The target, a PqqD family protein from Bdellovibrionota, or possibly one domain of it: MNPKIKSNISWQRIEDEVLIMDTAYQKKAHSLNSTASFIWEHCNGTNSIEDIAKLLSDNYETNLAESTEDVKEVINQLKSFDLLESF

The starting binder, a 123-residue nanobody: QVQLQESGGGLVQAGGSLRLSCAASGQTFSIVFMGWFRQAPGKEREFVALINVRSGSAYYADSVQGRFTISRDNAETTVYLQMNSLKPEDTAVYYCAARLRRPGDSVLADWYWGQGTQVTVSS

Here is the predicted structure of the unmutated complex.
């Protein structure tokens, strides 16, 4: 289970946040908070949820269990907005 | 809620300049970023420029870097886009957009959009 950003989504980092241009259904833009932006940038199809959680815990001084829950929550929200490839 | 009104669009020859304005009204104290996106006929809407309204930090798409300058007024409710050295490929509807402070620590925040102003650059 390796999350992957849909290939047709344009995005870029602005300060500590990722700006996403979601043109699939609406001409909407989204901004991710800083934690979600870190997770987003590692959704490349080669990192498991566990891999991303370890990267997050190492980067943000949080324990692995807490980081795993944060990653799962963010991934669920990204899926609900149809921003990730099926997995 | 916030309302955004663009002005300053028009027809200009290649190499010319235009200045766009976007006035925000409503709950403007919550605005964090303001800026400009554009959409040419048959193309996806794309990012052009953003300014952090409190810090004044500006960010640009590669295609406009060095030619366009975003700025704000002292009241932080109006932003401007100075567009120099215009090219035919800059022809598009330019949309003002704003992102408000998100309540809590929500994962995603949406943007508010103006109605757009047409910029046409003739050769």
């Amino acid at each position: 289970m390796n999350p992957k950003i849909k290939s047709n989504i344009s995005w870029q980092r602005i300060e500590d946040e990722v700006l996403i241009m979601d043109t699939a259904y609406q001409k909407k833009a989204h901004s991710l908070n800083s934690t979600a932006s870190f997770i987003w940038e590692h959704c490349n199809g080669t990192n498991s949820i566990e891999d991303i959680a370890k990267l997050l815990s190492d980067n943000y001084e949080t324990n692995l269990a807490e980081s795993t829950e944060d990653v799962k929550e963010v991934i669920n929200q990204l899926k609900s907005f149809d921003l990730l490839e099926s997995f | 809620q916030v309302q955004l009104q663009e002005s300053g669009g028009g027809l200009v020859q290649a190499g010319g300049s235009l200045r766009l304005s976007c006035a925000a009204s409503g709950q403007t104290f919550s605005i964090v970023f303001m800026g400009w996106f554009r959409q040419a006929p048959g193309k996806e809407r794309e990012f052009v420029a953003l300014i952090n309204v409190r810090s004044g930090s500006a960010y640009y798409a590669d295609s406009v870097q060095g030619r366009f300058t975003i700025s704000r007024d002292n009241a932080e409710t109006t932003v401007y886009l100075q567009m120099n050295s215009l090219k035919p490929e800059d022809t598009a509807v330019y949309y003002c957009a704003a992102r408000l402070r998100r309540p809590g620590d929500s994962v995603l925040a949406d943007w508010y959009w103006g109605q757009g102003t047409q910029v046409t650059v003739s050769s």

Residues are numbered sequentially along each chain, not by an antibody scheme. The site combined target strands, carrying Ile14, Glu17, Leu19, Met21 and Ala29 to Leu32, with the loop residues Glu15 and Asn33 and a helical patch around Gln77 and Phe81. The nanobody's CDR1 and CDR2 met Ile14 and Glu15, its framework covered Leu19 and Met21, and its CDR3 ran along the target's Ala29 to Asn33. All structures and binding effects here were predicted from modelled interfaces, not measured.

The first variant was Leu50→Asp + Ser55→Asn + Trp111→Asn. Leu50 had rested on the target's Ile14 and Ser55 had grazed Glu15, while Trp111 had covered Leu19, Ala29 and His30 and hydrogen-bonded to Ser31. The predicted effect was much weaker binding. No reliable pose emerged, perhaps because two hydrophobic contact residues had become small and polar.

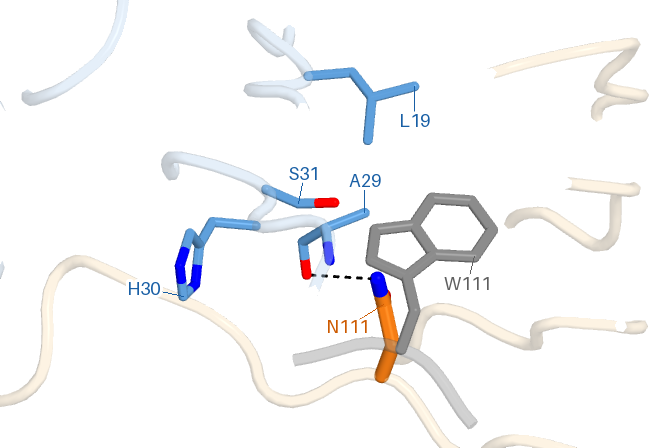
Trp111→Asn beside the target's Leu19, Ala29, His30 and Ser31, with the old side chain gray, the new one orange and target residues blue. Each close-up shows one of several predicted models, with close polar atoms joined by dashes; the description keeps to bonds found in a majority of the models.

Tyr59→Arg + Arg99→Phe + Leu108→Tyr replaced the tyrosine on the target's Ile14 and Glu15, a salt bridge to its Glu17, and the leucine against its His30, Leu32 and Phe81. Once these were in the sequence, predicted affinity was lower. The binding geometry was uncertain, so the lost charge pairing and the extra bulk at 108 were only suspects.

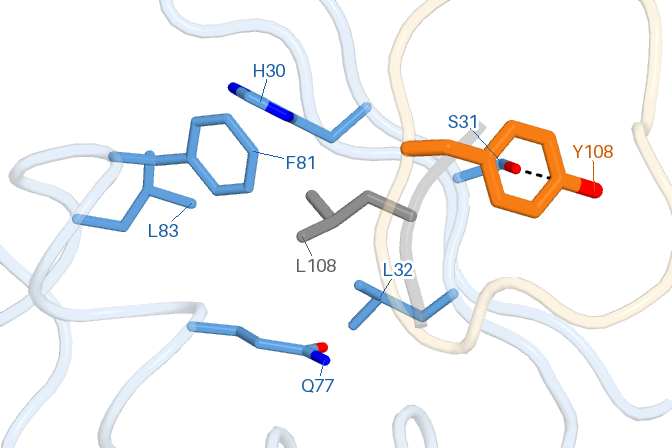
Leu108→Tyr near the target's His30, Leu32 and Phe81.

Next came Phe33→Tyr + Arg102→Phe + Val107→Pro. Phe33 had lain on the target's Ile14 and Glu15, Arg102 had paired with Glu17 and reached Ser31 and Asn33, and Val107 had touched Gln77 and bonded to Asn33 backbone to backbone. The predicted result was an improvement in binding, and this variant became the current lead. Tyr33 hydrogen-bonded to the target's Glu15, Phe102 spread over Glu17 and Ser31 to Asn33, and Pro107 kept the backbone bond while reaching Val74. Broader packing and a stiffer loop may have outweighed the lost salt bridge.

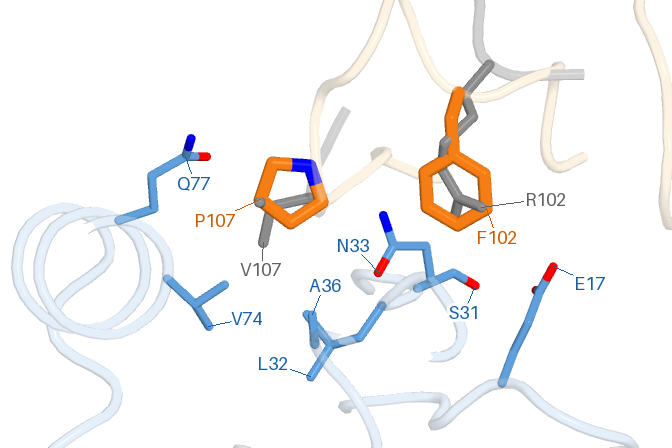
Val107→Pro and Arg102→Phe with the target's Glu17, Ser31 to Asn33, Val74 and Gln77.

In Leu108→Ile + Ala109→Ile, the leucine had sat against the target's His30, Leu32 and Phe81, and the alanine's backbone had paired with that of Ser31. Introducing the pair raised predicted binding, and both were carried forward. The isoleucines kept the same partners and a few contacts elsewhere disappeared, so contacts did not explain the gain. Beta-branched residues favor an extended backbone, which might suit pairing with a strand.

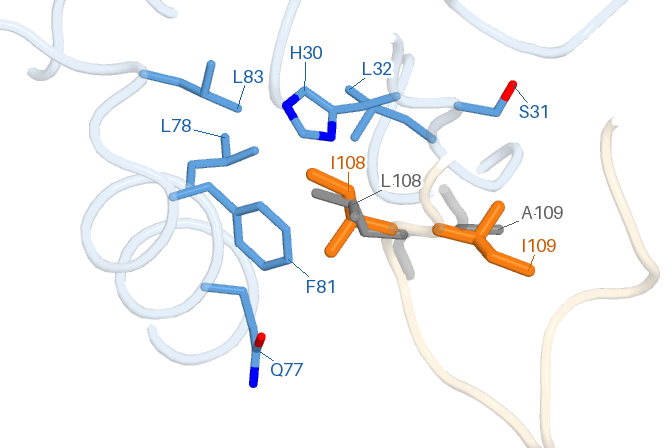
Leu108→Ile and Ala109→Ile beside the target's His30, Ser31, Leu32 and Phe81.

Pro107→Asn + Ile108→Lys changed the residues facing the target's Gln77 and its Leu32–Phe81 patch. With them, the binder was expected to bind far less tightly. Asn107 added hydrogen bonds to the target's Asn33 and Gln77, but Lys108 and Phe102 both lost Leu32. The new bonds probably could not pay for placing a charge on a hydrophobic surface.

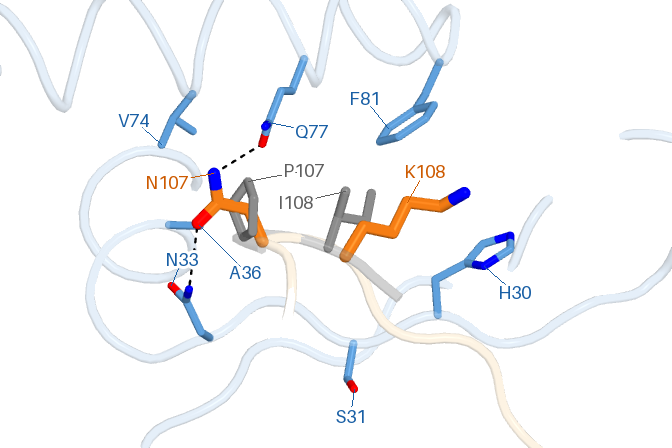
Pro107→Asn and Ile108→Lys with the target's His30, Asn33, Gln77 and Phe81.

Asn52→Phe + Ile109→Val altered a CDR2 residue that by then had no stable contact and one paired with the backbone of the target's Ser31. The predicted effect was much weaker binding. Phe52 reached the target's Ile14 and Glu15 and Val109 kept the pairing, but Tyr33 lost its bond to Glu15 and Phe102 lost Ser31 and Leu32. The added ring may have displaced its neighbors.

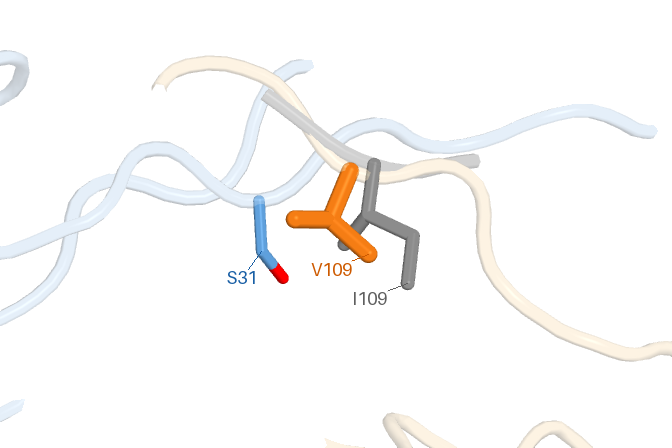
Ile109→Val beside the target's Ser31.

In Asp105→Gly + Trp111→Pro, the aspartate had only brushed the target's Asn33, whereas the tryptophan had covered Leu19, Ala29 and His30 and bonded to Ser31 and the Ala29 backbone. Predicted affinity came out far lower. Gly105 still brushed Asn33, and Pro111 retained only its packing on Ala29. Proline lacks an amide hydrogen and has little reach, which plausibly cost both strand pairing and hydrophobic cover.

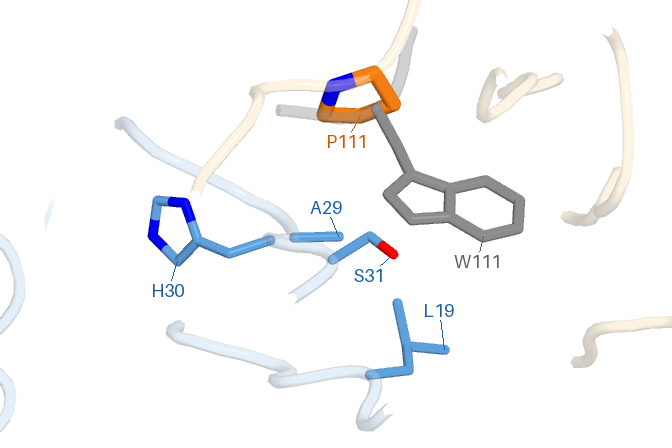
Trp111→Pro against the target's Leu19, Ala29, His30 and Ser31.

Pro107→Gly + Ile108→Thr replaced the proline on the target's Asn33 and Gln77 and the isoleucine on its His30, Leu32 and Phe81. The modelled result was a large loss of binding. No dependable pose was found; a looser backbone and a smaller, more polar side chain may have left CDR3 poorly anchored.

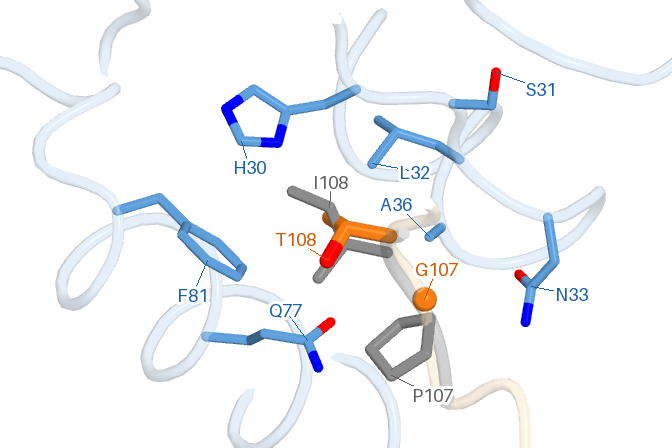
Ile108→Thr and Pro107→Gly near the target's Leu32, Asn33, Gln77 and Phe81.

Tyr33→Ser + Phe102→Tyr + Ser106→Tyr involved the hydrogen bond to the target's Glu15, the ring over its Glu17 and Ser31 to Asn33, and a backbone bond to Asn33. Introducing them sharply lowered predicted binding. Tyr102 kept its packing and added hydrogen bonds, but Ser33 made no lasting contact, and Tyr106 traded the Asn33 bond for packing on the target's Gln77. Those losses apparently outweighed the additions.

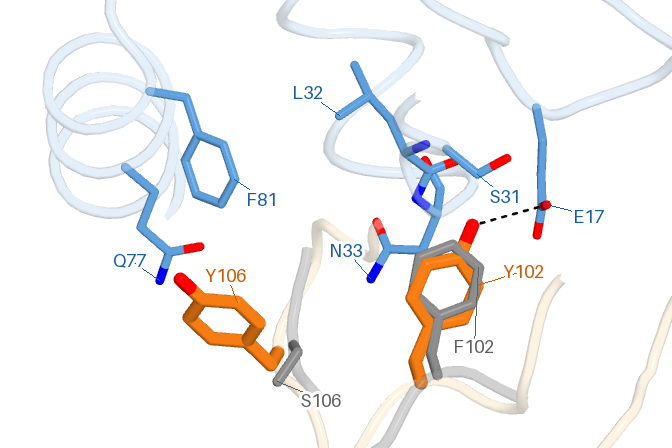
Phe102→Tyr and Ser106→Tyr with the target's Glu17, Ser31 to Asn33 and Gln77.

Asp105→Gly + Asp110→Ser removed one carboxylate at the edge of the target's Asn33 and another hydrogen-bonded to its His30. With these, the binder was expected to bind more tightly, and the variant became the current lead. Ser110 kept the His30 bond and Gly105 had no regular partner, so no new contact explained it. Shedding charges that are costly to desolvate may have helped. The result also pointed to Pro111 as the trouble in the earlier Gly105 variant.

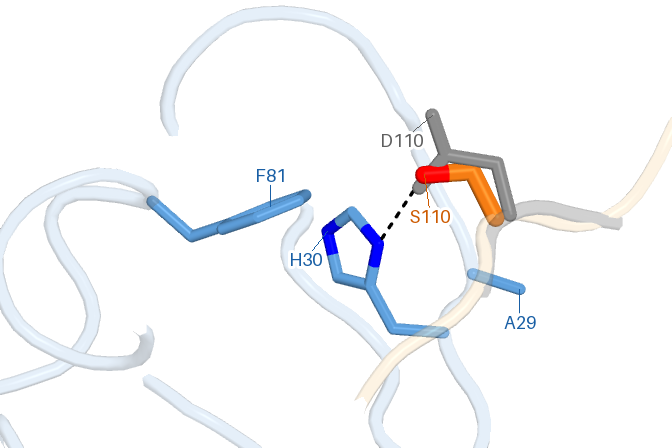
Asp110→Ser near the target's Ala29, His30 and Phe81.

Tyr33→Phe + Ile108→Val took away the hydroxyl bonded to the target's Glu15 and shortened the side chain on its His30, Leu32 and Phe81. The predicted effect was weaker binding. Phe33 lay on the target's Ile14 and Glu15, and Asn52 picked up a bond to Glu15, but Val108 no longer reached His30. Either trimming could have been responsible.

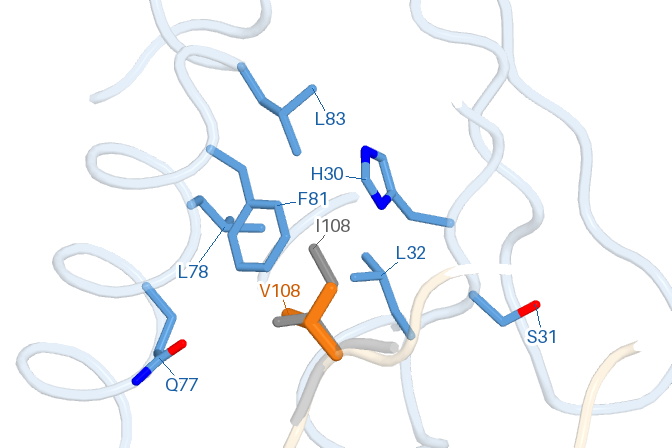
Ile108→Val facing the target's His30, Leu32 and Phe81.

Arg99→Leu + Ile108→Trp + Trp111→Met changed the salt bridge to the target's Glu17 and the side chains on its Leu32–Phe81 and Leu19–Ala29 patches. With all three in place, computed affinity was far lower. The complex had no trustworthy pose. Tryptophan may have been too large at 108, but the other changes could equally have mattered.

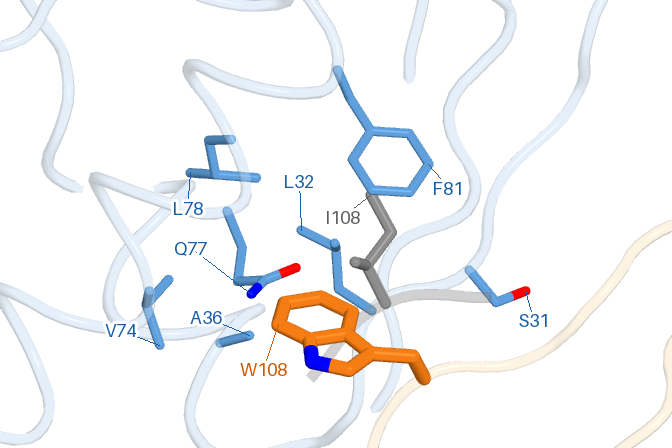
Ile108→Trp, laid onto the earlier design's pose, among the target's Leu32, Gln77, Leu78 and Phe81.

In Tyr33→Phe + Arg99→Leu + Ser106→Thr, the old residues had bonded to the target's Glu15, Glu17 and Asn33, respectively. The predicted result was a large loss of binding. All three bonds vanished, and Phe102 lost the target's Ser31 to Asn33. The binder's Arg101 took over the Glu17 salt bridge, apparently without making up for the disturbed loop.

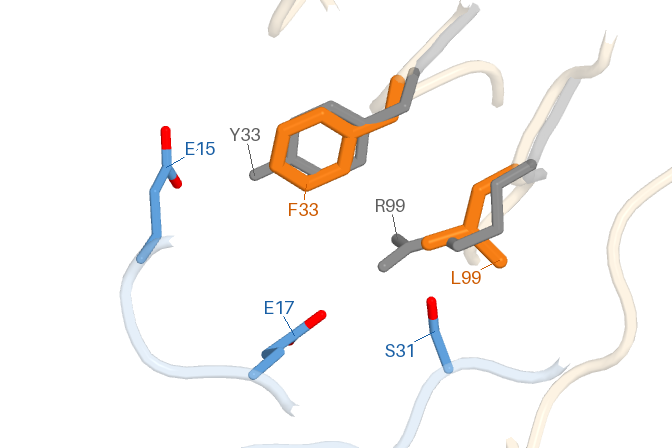
Arg99→Leu and Tyr33→Phe with the target's Glu15, Glu17 and Ser31.

Tyr59→Pro + Phe102→Leu exchanged two rings, one on the target's Ile14 and Glu15, the other across its Glu17 and Ser31 to Asn33. Introducing them greatly lowered modelled binding. Pro59 held only Ile14, and Leu102 found no consistent partner, suggesting that hydrophobicity alone did not replace a broad, flat ring.

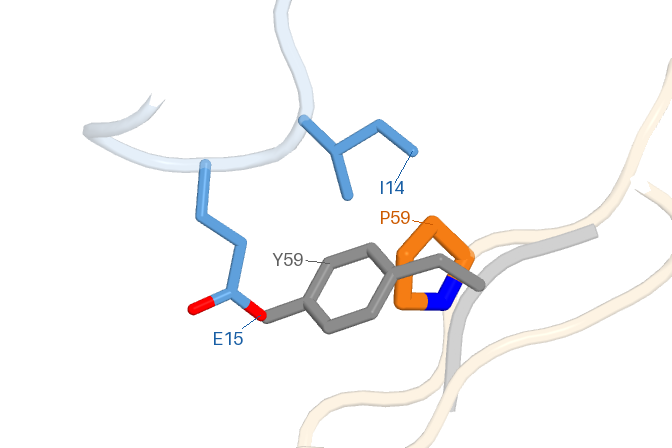
Tyr59→Pro beside the target's Ile14 and Glu15.

Phe102→Met + Ser106→Thr + Trp111→Val altered CDR3's contacts along the target's Ala29 to Asn33 and with its Glu17 and Leu19. The binder was expected to bind far less tightly. Its placement could not be resolved, possibly because both aromatic supports had gone at once.

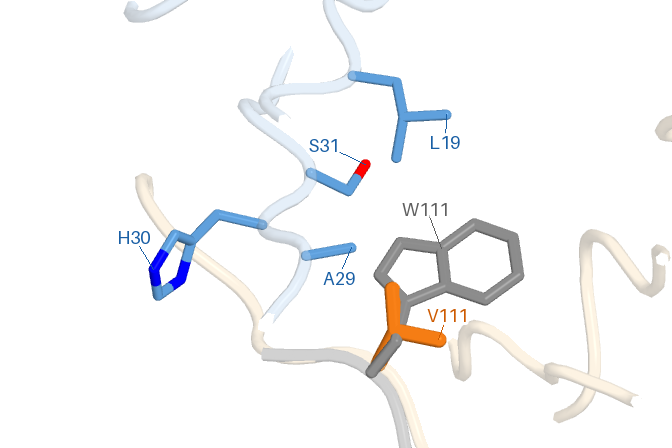
Trp111→Val near the target's Leu19, Ala29, His30 and Ser31.

Ser110→Thr + Trp111→Leu changed the hydrogen-bond partner of the target's His30 and the ring on its Leu19, Ala29, His30 and Ser31. Predicted binding was about the same, and the current lead stayed. Thr110 kept the His30 bond and added packing, while Leu111 preserved everything except the Ser31 bond. Hydrophobic reach and backbone pairing thus seemed to matter more at 111 than the indole itself.

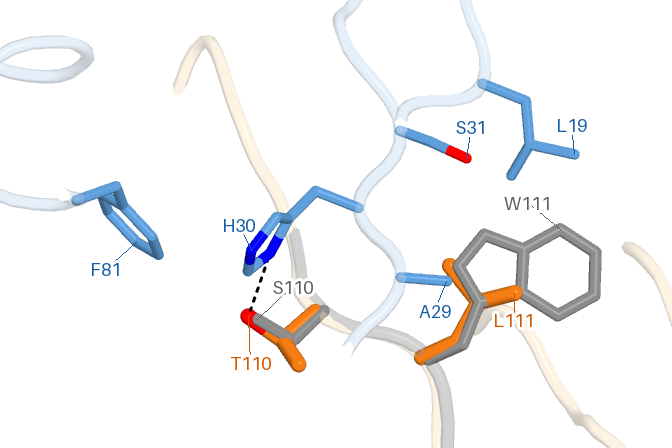
Trp111→Leu and Ser110→Thr with the target's Leu19, Ala29, His30 and Ser31.

Tyr33→Phe + Ile108→Ser affected the bond to the target's Glu15 and the packing on its His30, Leu32 and Phe81. Predicted affinity was far lower. Ser108 abandoned that patch for a hydrogen bond to the target's Gln77. The milder Tyr33→Phe + Ile108→Val variant differed only at 108, so the additional loss traced to serine, probably through lost hydrophobic contact.

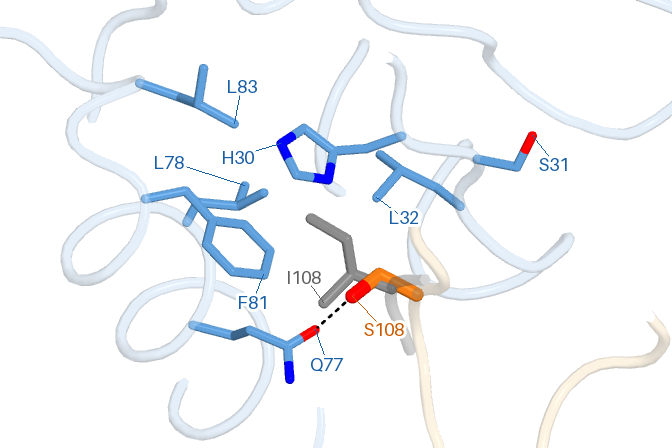
Ile108→Ser near the target's His30, Leu32, Gln77 and Phe81.

Phe102→Gly + Pro107→Ser removed the ring over the target's Glu17 and Ser31 to Asn33, and the proline against its Val74 and Gln77. The computed result was a large loss of binding. Gly102 made no persistent contact, while Ser107 kept the Asn33 backbone bond and bonded to Gln77. A polar contact again seemed a poor exchange for packing and rigidity.

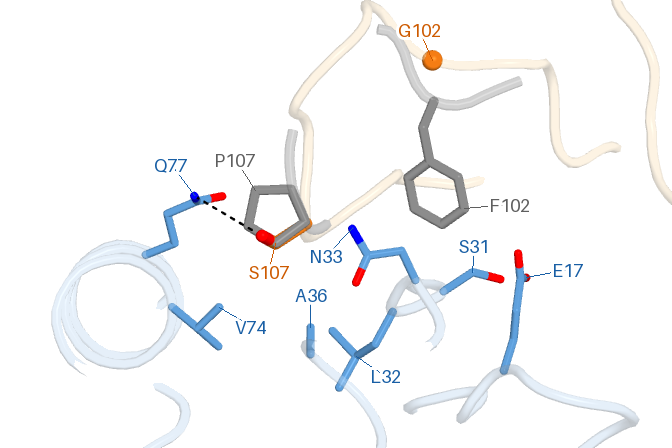
Pro107→Ser and Phe102→Gly with the target's Glu17, Ser31 to Asn33, Val74 and Gln77.

The best design carried Phe33→Tyr + Arg102→Phe + Asp105→Gly + Val107→Pro + Leu108→Ile + Ala109→Ile + Asp110→Ser. It had a confidently modelled interface and was predicted to bind far better than the start.

Its sequence: QVQLQESGGGLVQAGGSLRLSCAASGQTFSIVYMGWFRQAPGKEREFVALINVRSGSAYYADSVQGRFTISRDNAETTVYLQMNSLKPEDTAVYYCAARLRFPGGSPIISWYWGQGTQVTVSS

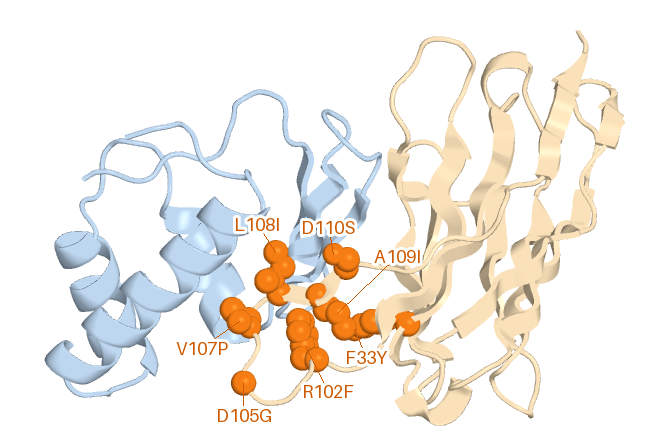
The final complex, with the target pale blue, the binder pale orange and side chains that differ from the start as orange spheres.

For this target, the predictions favored a CDR3 whose backbone at 107, 109 and 111 paired with the target's Asn33, Ser31 and Ala29. Around that pairing, they favored a flat ring at 102, proline at 107, isoleucine at 108 for the target's Leu32–Phe81 patch, isoleucine at 109, and a large hydrophobic residue at 111, either tryptophan or, alongside Thr110, leucine. Small, uncharged residues suited 105 and 110. The binder's Tyr33, Tyr59 and Arg99 served the target's Glu15 and Glu17, while Phe37, Phe47 and Leu50 covered its Ile14, Leu19 and Met21.

Since mutations came in groups, most of these preferences remained inferences. The predictions argued against polar, charged or bulky aromatic residues at 108, small residues or proline at 111, losing the ring at 102 or the arginine at 99, and giving up hydrophobic packing for extra hydrogen bonds.